# A nanobody against a nucleotidyl transferase domain protein

The surface this nanobody covers is made of two helical stretches and their adjoining loops, with nonpolar side chains set among charged ones. It belongs to a polymerase nucleotidyl transferase domain-containing protein from Rhodoplanes roseus. All structures and binding effects described here are inferred by computation, and none has been observed experimentally.

Target sequence: MERCRGSTGPGGPRSDTPVVRGHWNARACRIMFQEPKIERVMSRDDIIQRIRARAEAVKAFGATALYIYGSRARGDGRTDSDLDVFVDFDPSRFSYVELVGLEDMLSRELELKVQLGTHDALHPLMKSRIEREAIRVL

Starting nanobody: QVQLQESGGGLVQPGGSLRLSCAASGTDLKDSVLGWYRQAPGKERELVASINSLDSTHYAESVEGRFTISRDNVKNTLYLQMNSLKPEDTAMYYCRDYFTESWGQGTQVTVSS

Modelled complex:
Amino acid sequence: MERCRGSTGPGGPRSDTPVVRGHWNARACRIMFQEPKIERVMSRDDIIQRIRARAEAVKAFGATALYIYGSRARGDGRTDSDLDVFVDFDPSRFSYVELVGLEDMLSRELELKVQLGTHDALHPLMKSRIEREAIRVL
Amino acid sequence: QVQLQESGGGLVQPGGSLRLSCAASGTDLKDSVLGWYRQAPGKERELVASINSLDSTHYAESVEGRFTISRDNVKNTLYLQMNSLKPEDTAMYYCRDYFTESWGQGTQVTVSS
Repeated sequence: MERCRGSTGPGGPRSDTPVVRGHWNARACRIMFQEPKIERVMSRDDIIQRIRARAEAVKAFGATALYIYGSRARGDGRTDSDLDVFVDFDPSRFSYVELVGLEDMLSRELELKVQLGTHDALHPLMKSRIEREAIRVL
Repeated sequence: QVQLQESGGGLVQPGGSLRLSCAASGTDLKDSVLGWYRQAPGKERELVASINSLDSTHYAESVEGRFTISRDNVKNTLYLQMNSLKPEDTAMYYCRDYFTESWGQGTQVTVSS
């Protein structure tokens, strides 16, 4: 990532930088303008709020309910954890095209990798666990 | 490149009607999820009506019964028929294709006496 100005290359070897004293204000300035990015785990409540802000878009695809589950619903997700989601829908008004598009839209809007499934596709052996931890968002 | 072009806006009296059009190029509107949004001055853009790949429609409560979304796959055009217009319908109207993330430039609808 580039900084405010640079007559010299980005964060090069130290020998290029300190030796030339004040002249490296250009390089230091480029570094100073590039704030370190602080990675934070998006909270469960933030995720819920962002999905609710997109409720009309979710309905536009044809979903009738939306639930989150898994590590982010439990509150123990990591920064790189996927968001597990399932939806209810009317089969006459919702197809695989809608499922794929909704997953893609949610992934973009939340800036998370969303794993979207349908309620009826939950594995029977895991269904009771998923239902216990699932949070209905829409 | 994908382009969406809205048209059909204008000035109309309360109770009047307008039909908005959104012509698409560079993509097919068939088998897509599409919407009409509006944005009044100082307000956030809101979804007004949508139609999905199965032609299932959804409307905001404020316009249900008055507005009708439709799609013409031959002309590759999305429509919004707006009837019984009210001053609160005054806004810039945009069409959106959810699959291409495309927006149009908008068409102004103004409802005033």

Residues are numbered sequentially along each chain, without an antibody numbering scheme. Each candidate is made from the best design so far and compared with it.

## The patch at target Ala60 and Phe61

The first candidate carries Val33Ala in CDR1, and the modelled interface deteriorates. Binder Val33 touches target Ala60 and Phe61, whereas the shorter alanine reaches only Phe61. In CDR2, binder Ser53 also leaves target Val97, and binder His58 loses its hydrogen bond to target Glu56. Removing two methyl groups probably loosens the fit in this background.

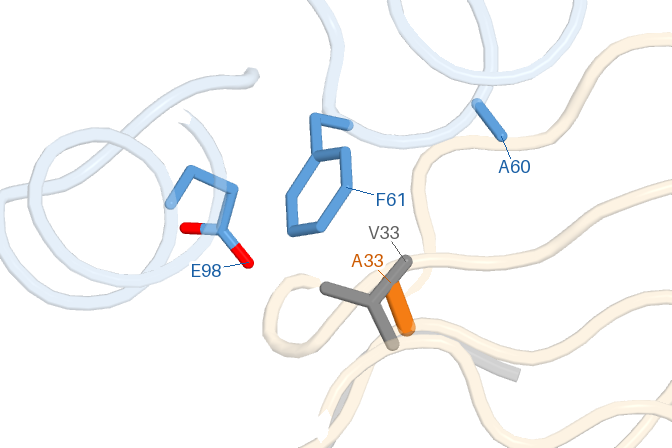
Val33Ala beside target Ala60, Phe61 and Glu98, with the old side chain gray, the new one orange and target residues blue. Throughout, dashed lines are the polar contacts of just the one model drawn; the text counts only contacts that most of the models share.

Val33Leu is strongly disfavored by the calculation. Leucine still meets target Ala60 and Phe61, but the nanobody shifts its pose. The longer side chain may fit only by displacing the binder.

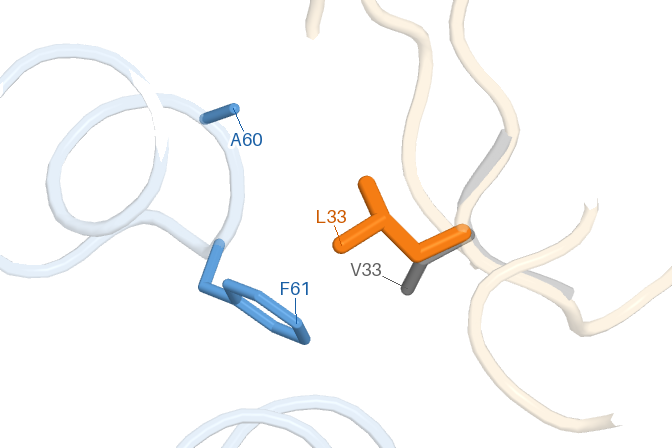
Val33Leu near target Ala60 and Phe61, with the old binder laid onto the new pose.

## The edge around target Arg108

With Phe99Asn in CDR3, the modelled interface improves. The phenylalanine lies against target Val97 and Gly101; the asparagine gives up these contacts and hydrogen-bonds to target Arg108 through its backbone. The Ser53 and His58 contacts lost with Val33Ala disappear here too. A smaller residue may let the loop settle closer to the arginine. This becomes the best design so far.

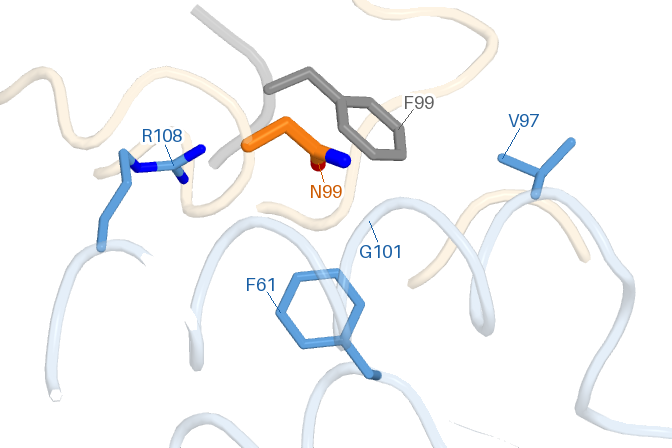
Phe99Asn among target Phe61, Val97, Gly101 and Arg108.

Val33Ala + Glu101Asp is computed to be favorable. Binder Ala33 again touches only target Phe61, while the shortened CDR3 acid trades its salt bridge with target Arg108 for one with Arg54. Binder Asp31 gains contact with target Val97, and binder Asn52 with Phe61. Alanine alone was unfavorable earlier, so its effect may depend on context, or the aspartate may outweigh it. Both mutations are carried forward.

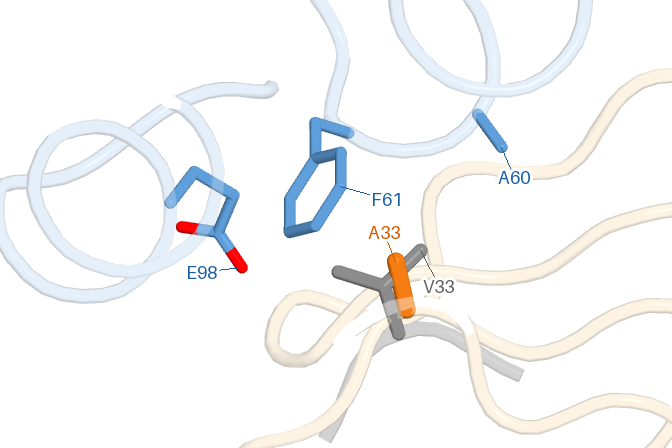
Val33Ala with target Ala60, Phe61 and Glu98.

## The rim at target Lys59 and Arg93

For Asp28Thr + Ser56Ala + His58Asn + Tyr98Phe, the calculation favors the candidate. Binder His58 has no steady contact by this stage, but Asn58 rests against target Lys59 and hydrogen-bonds to its backbone and to Arg93. An amide suits such a rim because it can both donate and accept hydrogen bonds. Binder Ala56 stays against target Arg93 without the serine's hydrogen bond. In CDR3, Phe98 covers target Ala57, Ala60 and Phe61 as tyrosine did, and binder position 28 makes no lasting contact with either residue.

Elsewhere, binder Ala33 reaches target Ala60, while the Asn52 side-by-side contact with target Phe61 and the Asp101 salt bridge are lost. The new bonds of Asn58 are a plausible source of the gain, though no mutation is isolated. All four enter the best design so far.

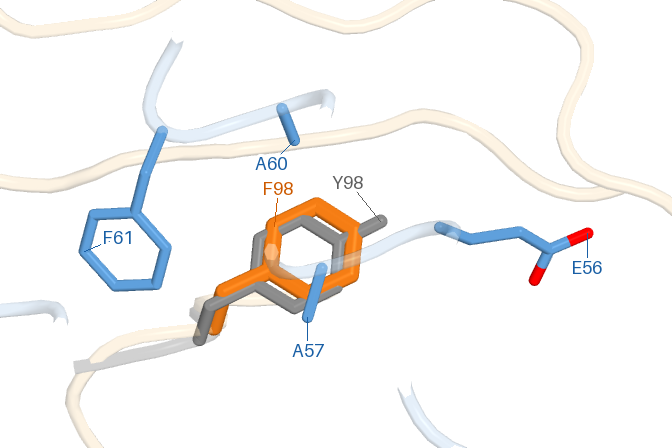
Tyr98Phe facing target Glu56, Ala57, Ala60 and Phe61.

Ala56Tyr + Thr57Trp makes the modelled interface deteriorate. The tyrosine touches target Gly62 as well as Arg93, but the tryptophan finds no steady partner and loses the backbone hydrogen bond from binder Thr57 to target Arg93. Binder Asn58 also loses its hydrogen bonds. The added bulk appears to disturb the polar network of CDR2.

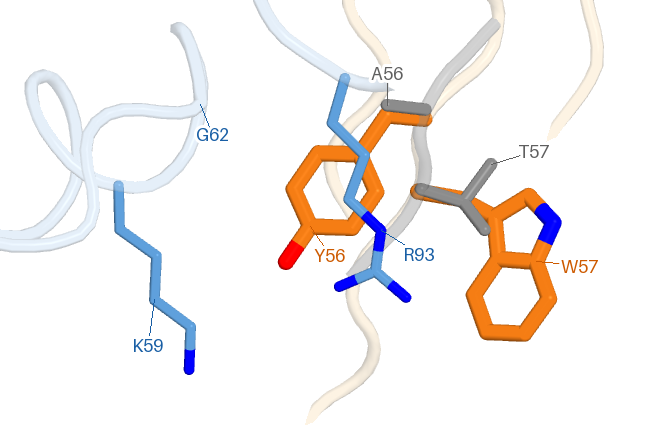
Ala56Tyr + Thr57Trp near target Lys59, Gly62 and Arg93.

Asp31Phe + Ser50Trp + Ala56Glu + Asn99Tyr is computed to be highly unfavorable. No reliable pose emerges, so the new contacts are unknown. The original residues sit against target Val97, Ala60, Arg93 and Phe61, respectively, and crowding by the aromatic replacements is one possible cause.

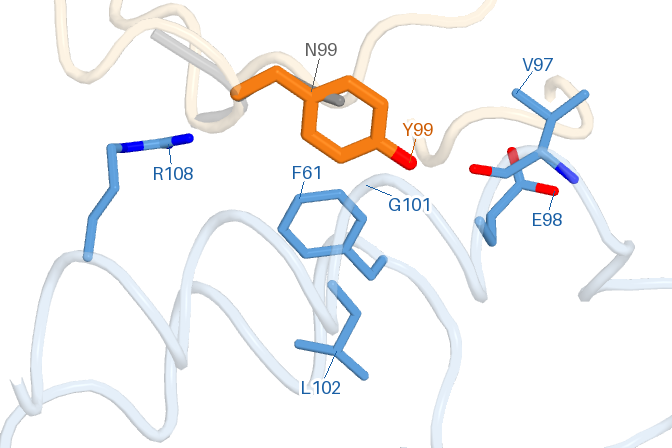
Asn99Tyr laid onto the earlier pose, near target Phe61, Val97, Glu98 and Arg108.

## Between the helices and along the loop at target Phe94

The calculation disfavors Ala33Ile + Ile51Met. Isoleucine keeps target Phe61 but loses Ala60, and methionine loses the faint contact that binder Ile51 has with Ala60. Binder Arg96 gains a salt bridge to target Glu109, exchanging the like-charged neighbor Arg54 for Arg108. Binder Ser53 replaces Asp31 against target Val97, and framework Tyr37 loses its hydrogen bond to target Glu56. These scattered changes suggest a less suitable seating.

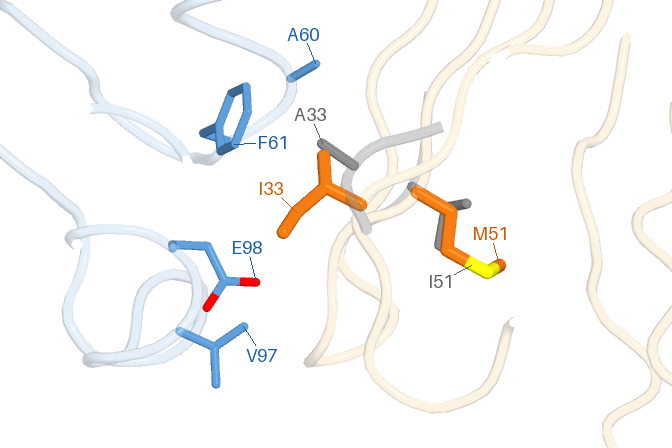
Ala33Ile + Ile51Met with target Ala60, Phe61, Val97 and Glu98.

With Ala33Ile + Leu54Ile + Asn58Tyr + Asn99Phe, the modelled interface deteriorates sharply. Binder Ile33 touches target Phe61 and Glu98 but not Ala60, and Ile54 keeps target Arg93 and Phe94 but not Ser95. Binder Tyr58 hydrogen-bonds to target Glu56 instead of Lys59 and Arg93, while the Tyr37 bond to Glu56 disappears. Binder Phe99 returns to target Val97 and Gly101, giving up the backbone bond to Arg108. That reverses an earlier favorable mutation and probably contributes, although the effects cannot be separated.

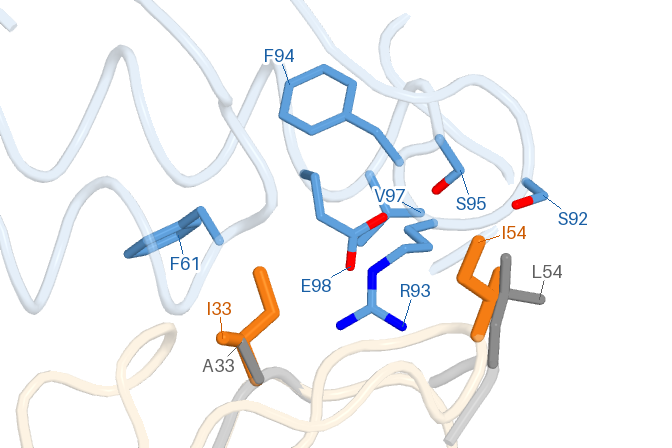
Leu54Ile + Ala33Ile near target Phe61, Arg93, Phe94, Ser95 and Glu98, with the old binder laid onto the new pose.

Ala33Tyr is heavily disfavored by the calculation. Where alanine fits against target Ala60 and Phe61, tyrosine leaves the model without a dependable pose. Together with the leucine result, this suggests that binder position 33 has little room.

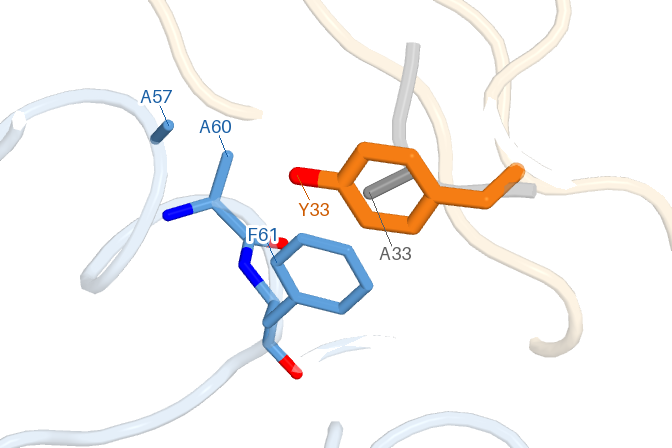
Ala33Tyr beside target Ala57, Ala60 and Phe61.

Asn52Arg + Ser53Asn + Ala56Tyr + Arg96Trp is computed to be very unfavorable, and the placement of the nanobody becomes uncertain. In the best design so far, binder Asn52 hydrogen-bonds to the backbone of target Phe61 and Arg93, and binder Ser53 holds target Glu98 through both backbone and side chain. Longer residues may be unable to reproduce these close bonds, though the bulk added at binder positions 56 and 96 could also matter.

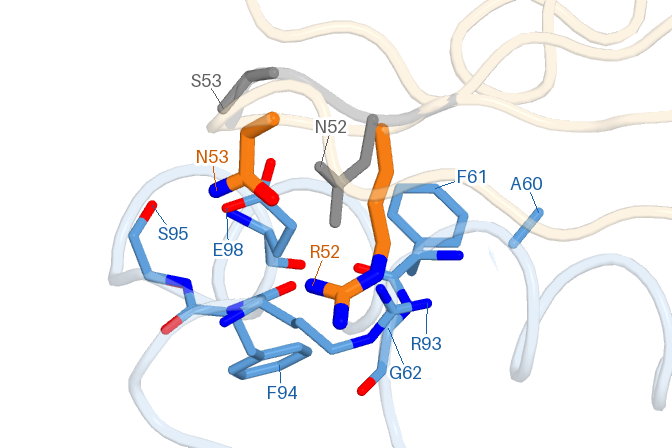
Asn52Arg + Ser53Asn laid onto the earlier pose, near target Phe61, Arg93, Phe94 and Glu98.

Leu54Asp yields a modelled interface that deteriorates. Leucine spans target Arg93, Phe94 and Ser95. Aspartate keeps only Arg93, adding a backbone hydrogen bond to target Glu98 but no salt bridge. Nonpolar coverage of this loop seems to be worth more than a charge opposite to the arginine's.

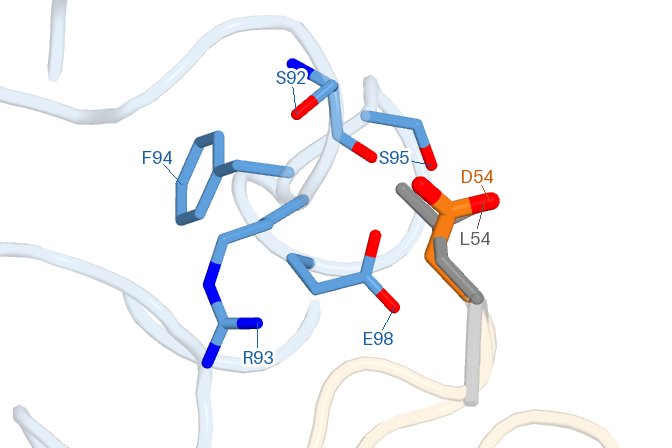
Leu54Asp along target Ser92, Arg93, Phe94, Ser95 and Glu98.

Asp31Asn + Ala33Asn is computed to be unfavorable. Binder Asn31 only grazes target Val97, and Asn33 keeps Phe61 but loses Ala60. Binder Tyr37 loses its bond to target Glu56, and binder Asn99 leaves Phe61. New links from binder Arg96 to target Glu109 and from the binder Phe98 backbone to target Arg108 do not compensate. An amide may be a poor match for the nonpolar patch facing binder position 33.

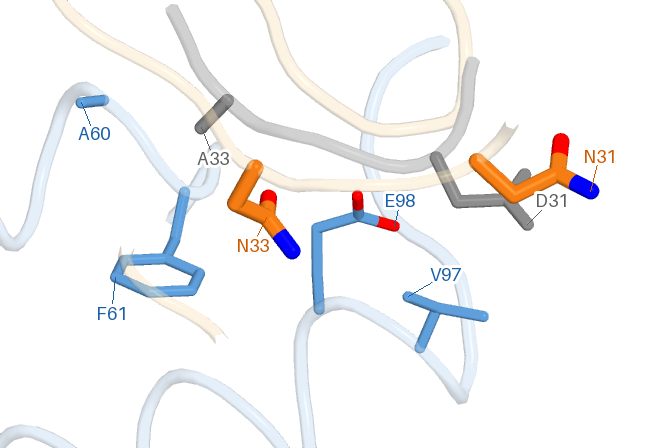
Asp31Asn + Ala33Asn with target Ala60, Phe61, Val97 and Glu98.

## Around target Phe61

The calculation strongly disfavors Asn99Asp, for which no trustworthy pose is found. An acid near target Arg108 might look attractive, but binder Asn99 bonds to that arginine through its backbone and also touches target Phe61. Since the two side chains are similar in size, the cost may lie in placing a charge beside the aromatic ring.

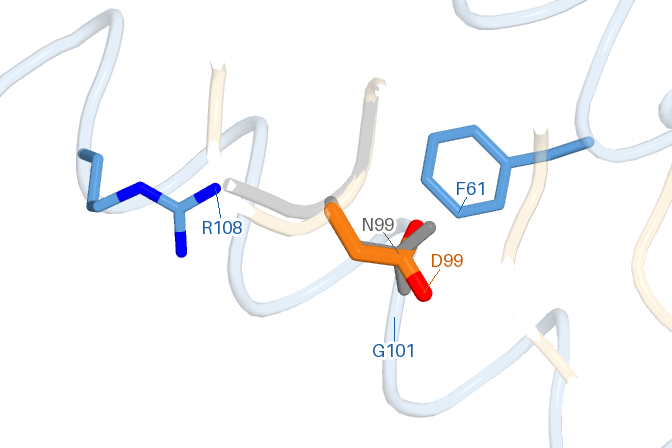
Asn99Asp laid onto the earlier pose, near target Phe61, Gly101 and Arg108.

Ala33Met + Ser53Asn + Asn58Lys + Arg96Asn is computed to be markedly unfavorable, with no well-defined complex. Removing binder Arg96 from the vicinity of target Arg54 should relieve repulsion, but lysine would introduce it beside target Lys59 and Arg93. Methionine may also crowd target Ala60 and Phe61, and the serine's bonds to target Glu98 are put at risk.

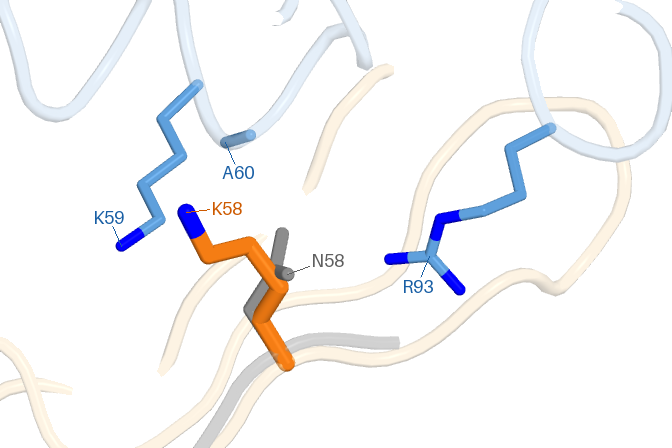
Asn58Lys laid onto the earlier pose, beside target Lys59, Ala60 and Arg93.

Under Asp31Tyr + Asn52Asp + Phe98Trp + Asn99Gln, the modelled interface deteriorates severely, and the pose is unresolved. Aspartate lacks the donor group of binder Asn52 and would sit near acidic target Glu98. The other mutations enlarge residues already touching target Val97 or Phe61. Any of these could be responsible.

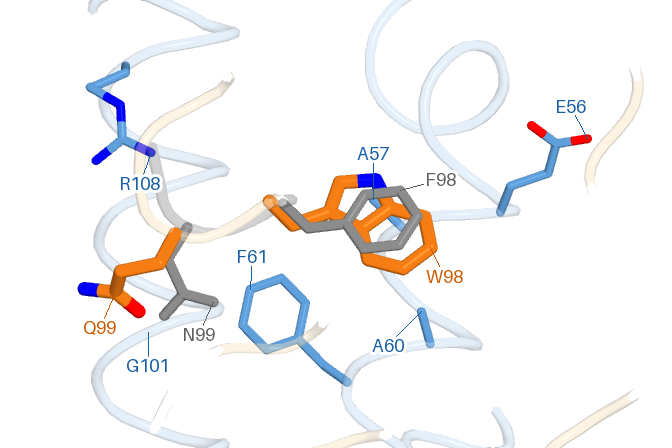
Phe98Trp + Asn99Gln laid onto the earlier pose, near target Ala57, Ala60, Phe61 and Arg108.

Ala33Gly + Ser50Asn is disfavored by the calculation. Lacking a side chain, glycine makes no steady contact with target Ala60 or Phe61. Binder Asn50 touches Ala60 as serine did, but binder Asn58 loses its bond to the target Lys59 backbone. Binder position 33 may need at least a methyl group, although the accompanying mutation clouds that inference.

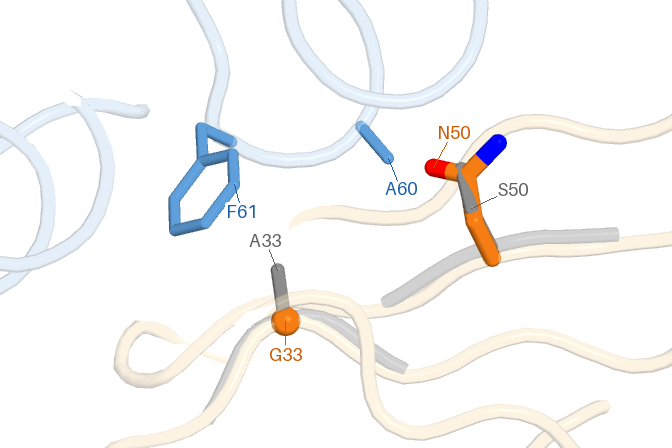
Ala33Gly + Ser50Asn facing target Ala60 and Phe61.

Ala33Val + Asn52Ile + Asn58Lys + Asn99Arg is computed to be deeply unfavorable and gives no credible pose. Valine is accommodated in the starting design, so the other mutations are likelier causes. Isoleucine cannot supply the side-chain hydrogen bonds of binder Asn52, and the lysine and arginine would bring positive charge toward target Lys59, Arg93 and Arg108.

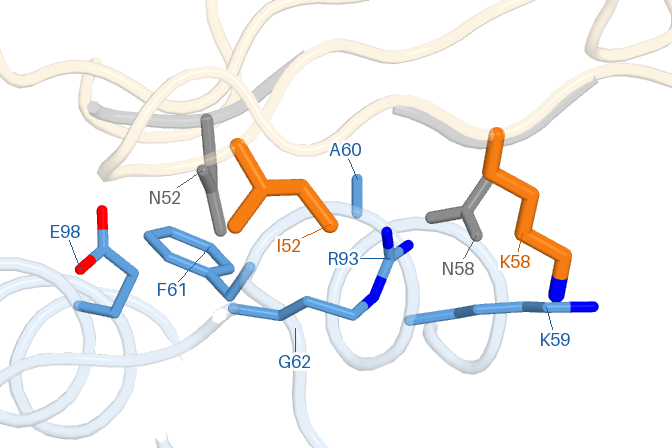
Asn52Ile + Asn58Lys laid onto the earlier pose, near target Lys59, Phe61, Arg93 and Glu98.

## The interface as a whole

The best design overall carries Asp28Thr + Val33Ala + Ser56Ala + His58Asn + Tyr98Phe + Phe99Asn + Glu101Asp. The calculation favors it by a wide margin over the starting nanobody and predicts its interface with confidence.

Final nanobody: QVQLQESGGGLVQPGGSLRLSCAASGTTLKDSALGWYRQAPGKERELVASINSLDATNYAESVEGRFTISRDNVKNTLYLQMNSLKPEDTAMYYCRDFNTDSWGQGTQVTVSS

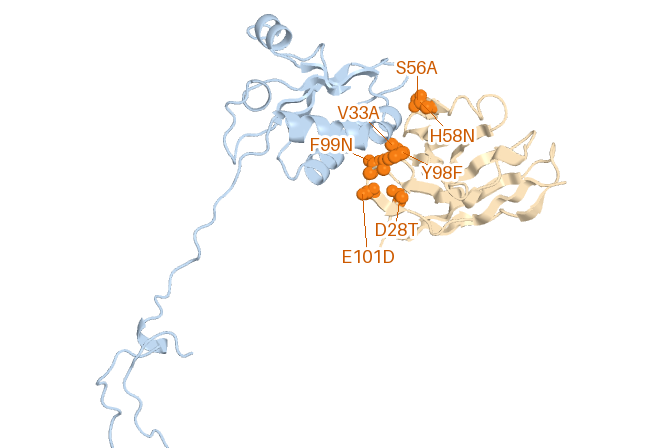
The whole final complex, with the target pale blue, the binder pale orange and side chains that differ from the start as orange spheres.

The predictions favor close, uncrowded coverage of target Ala60 and Phe61, with a small nonpolar residue at binder position 33, serine at 50 and phenylalanine at 98. Along the target loop from Arg93 to Ser95, they favor leucine at binder position 54.

Around these contacts, the favored design uses compact, neutral hydrogen-bonding residues. Binder Asn52 engages the target backbone, Ser53 holds target Glu98, Asn58 links target Lys59 and Arg93, and Asn99 reaches target Arg108 through its backbone. Framework Tyr37 and Leu47 meet target Glu56.

The clearest things to avoid, according to the predictions, are large side chains at binder position 33, aspartate at 54 or 99, and a return to phenylalanine at 99. Bulky or positive replacements in the CDR2 network also appear costly, though that evidence comes only from combined mutations.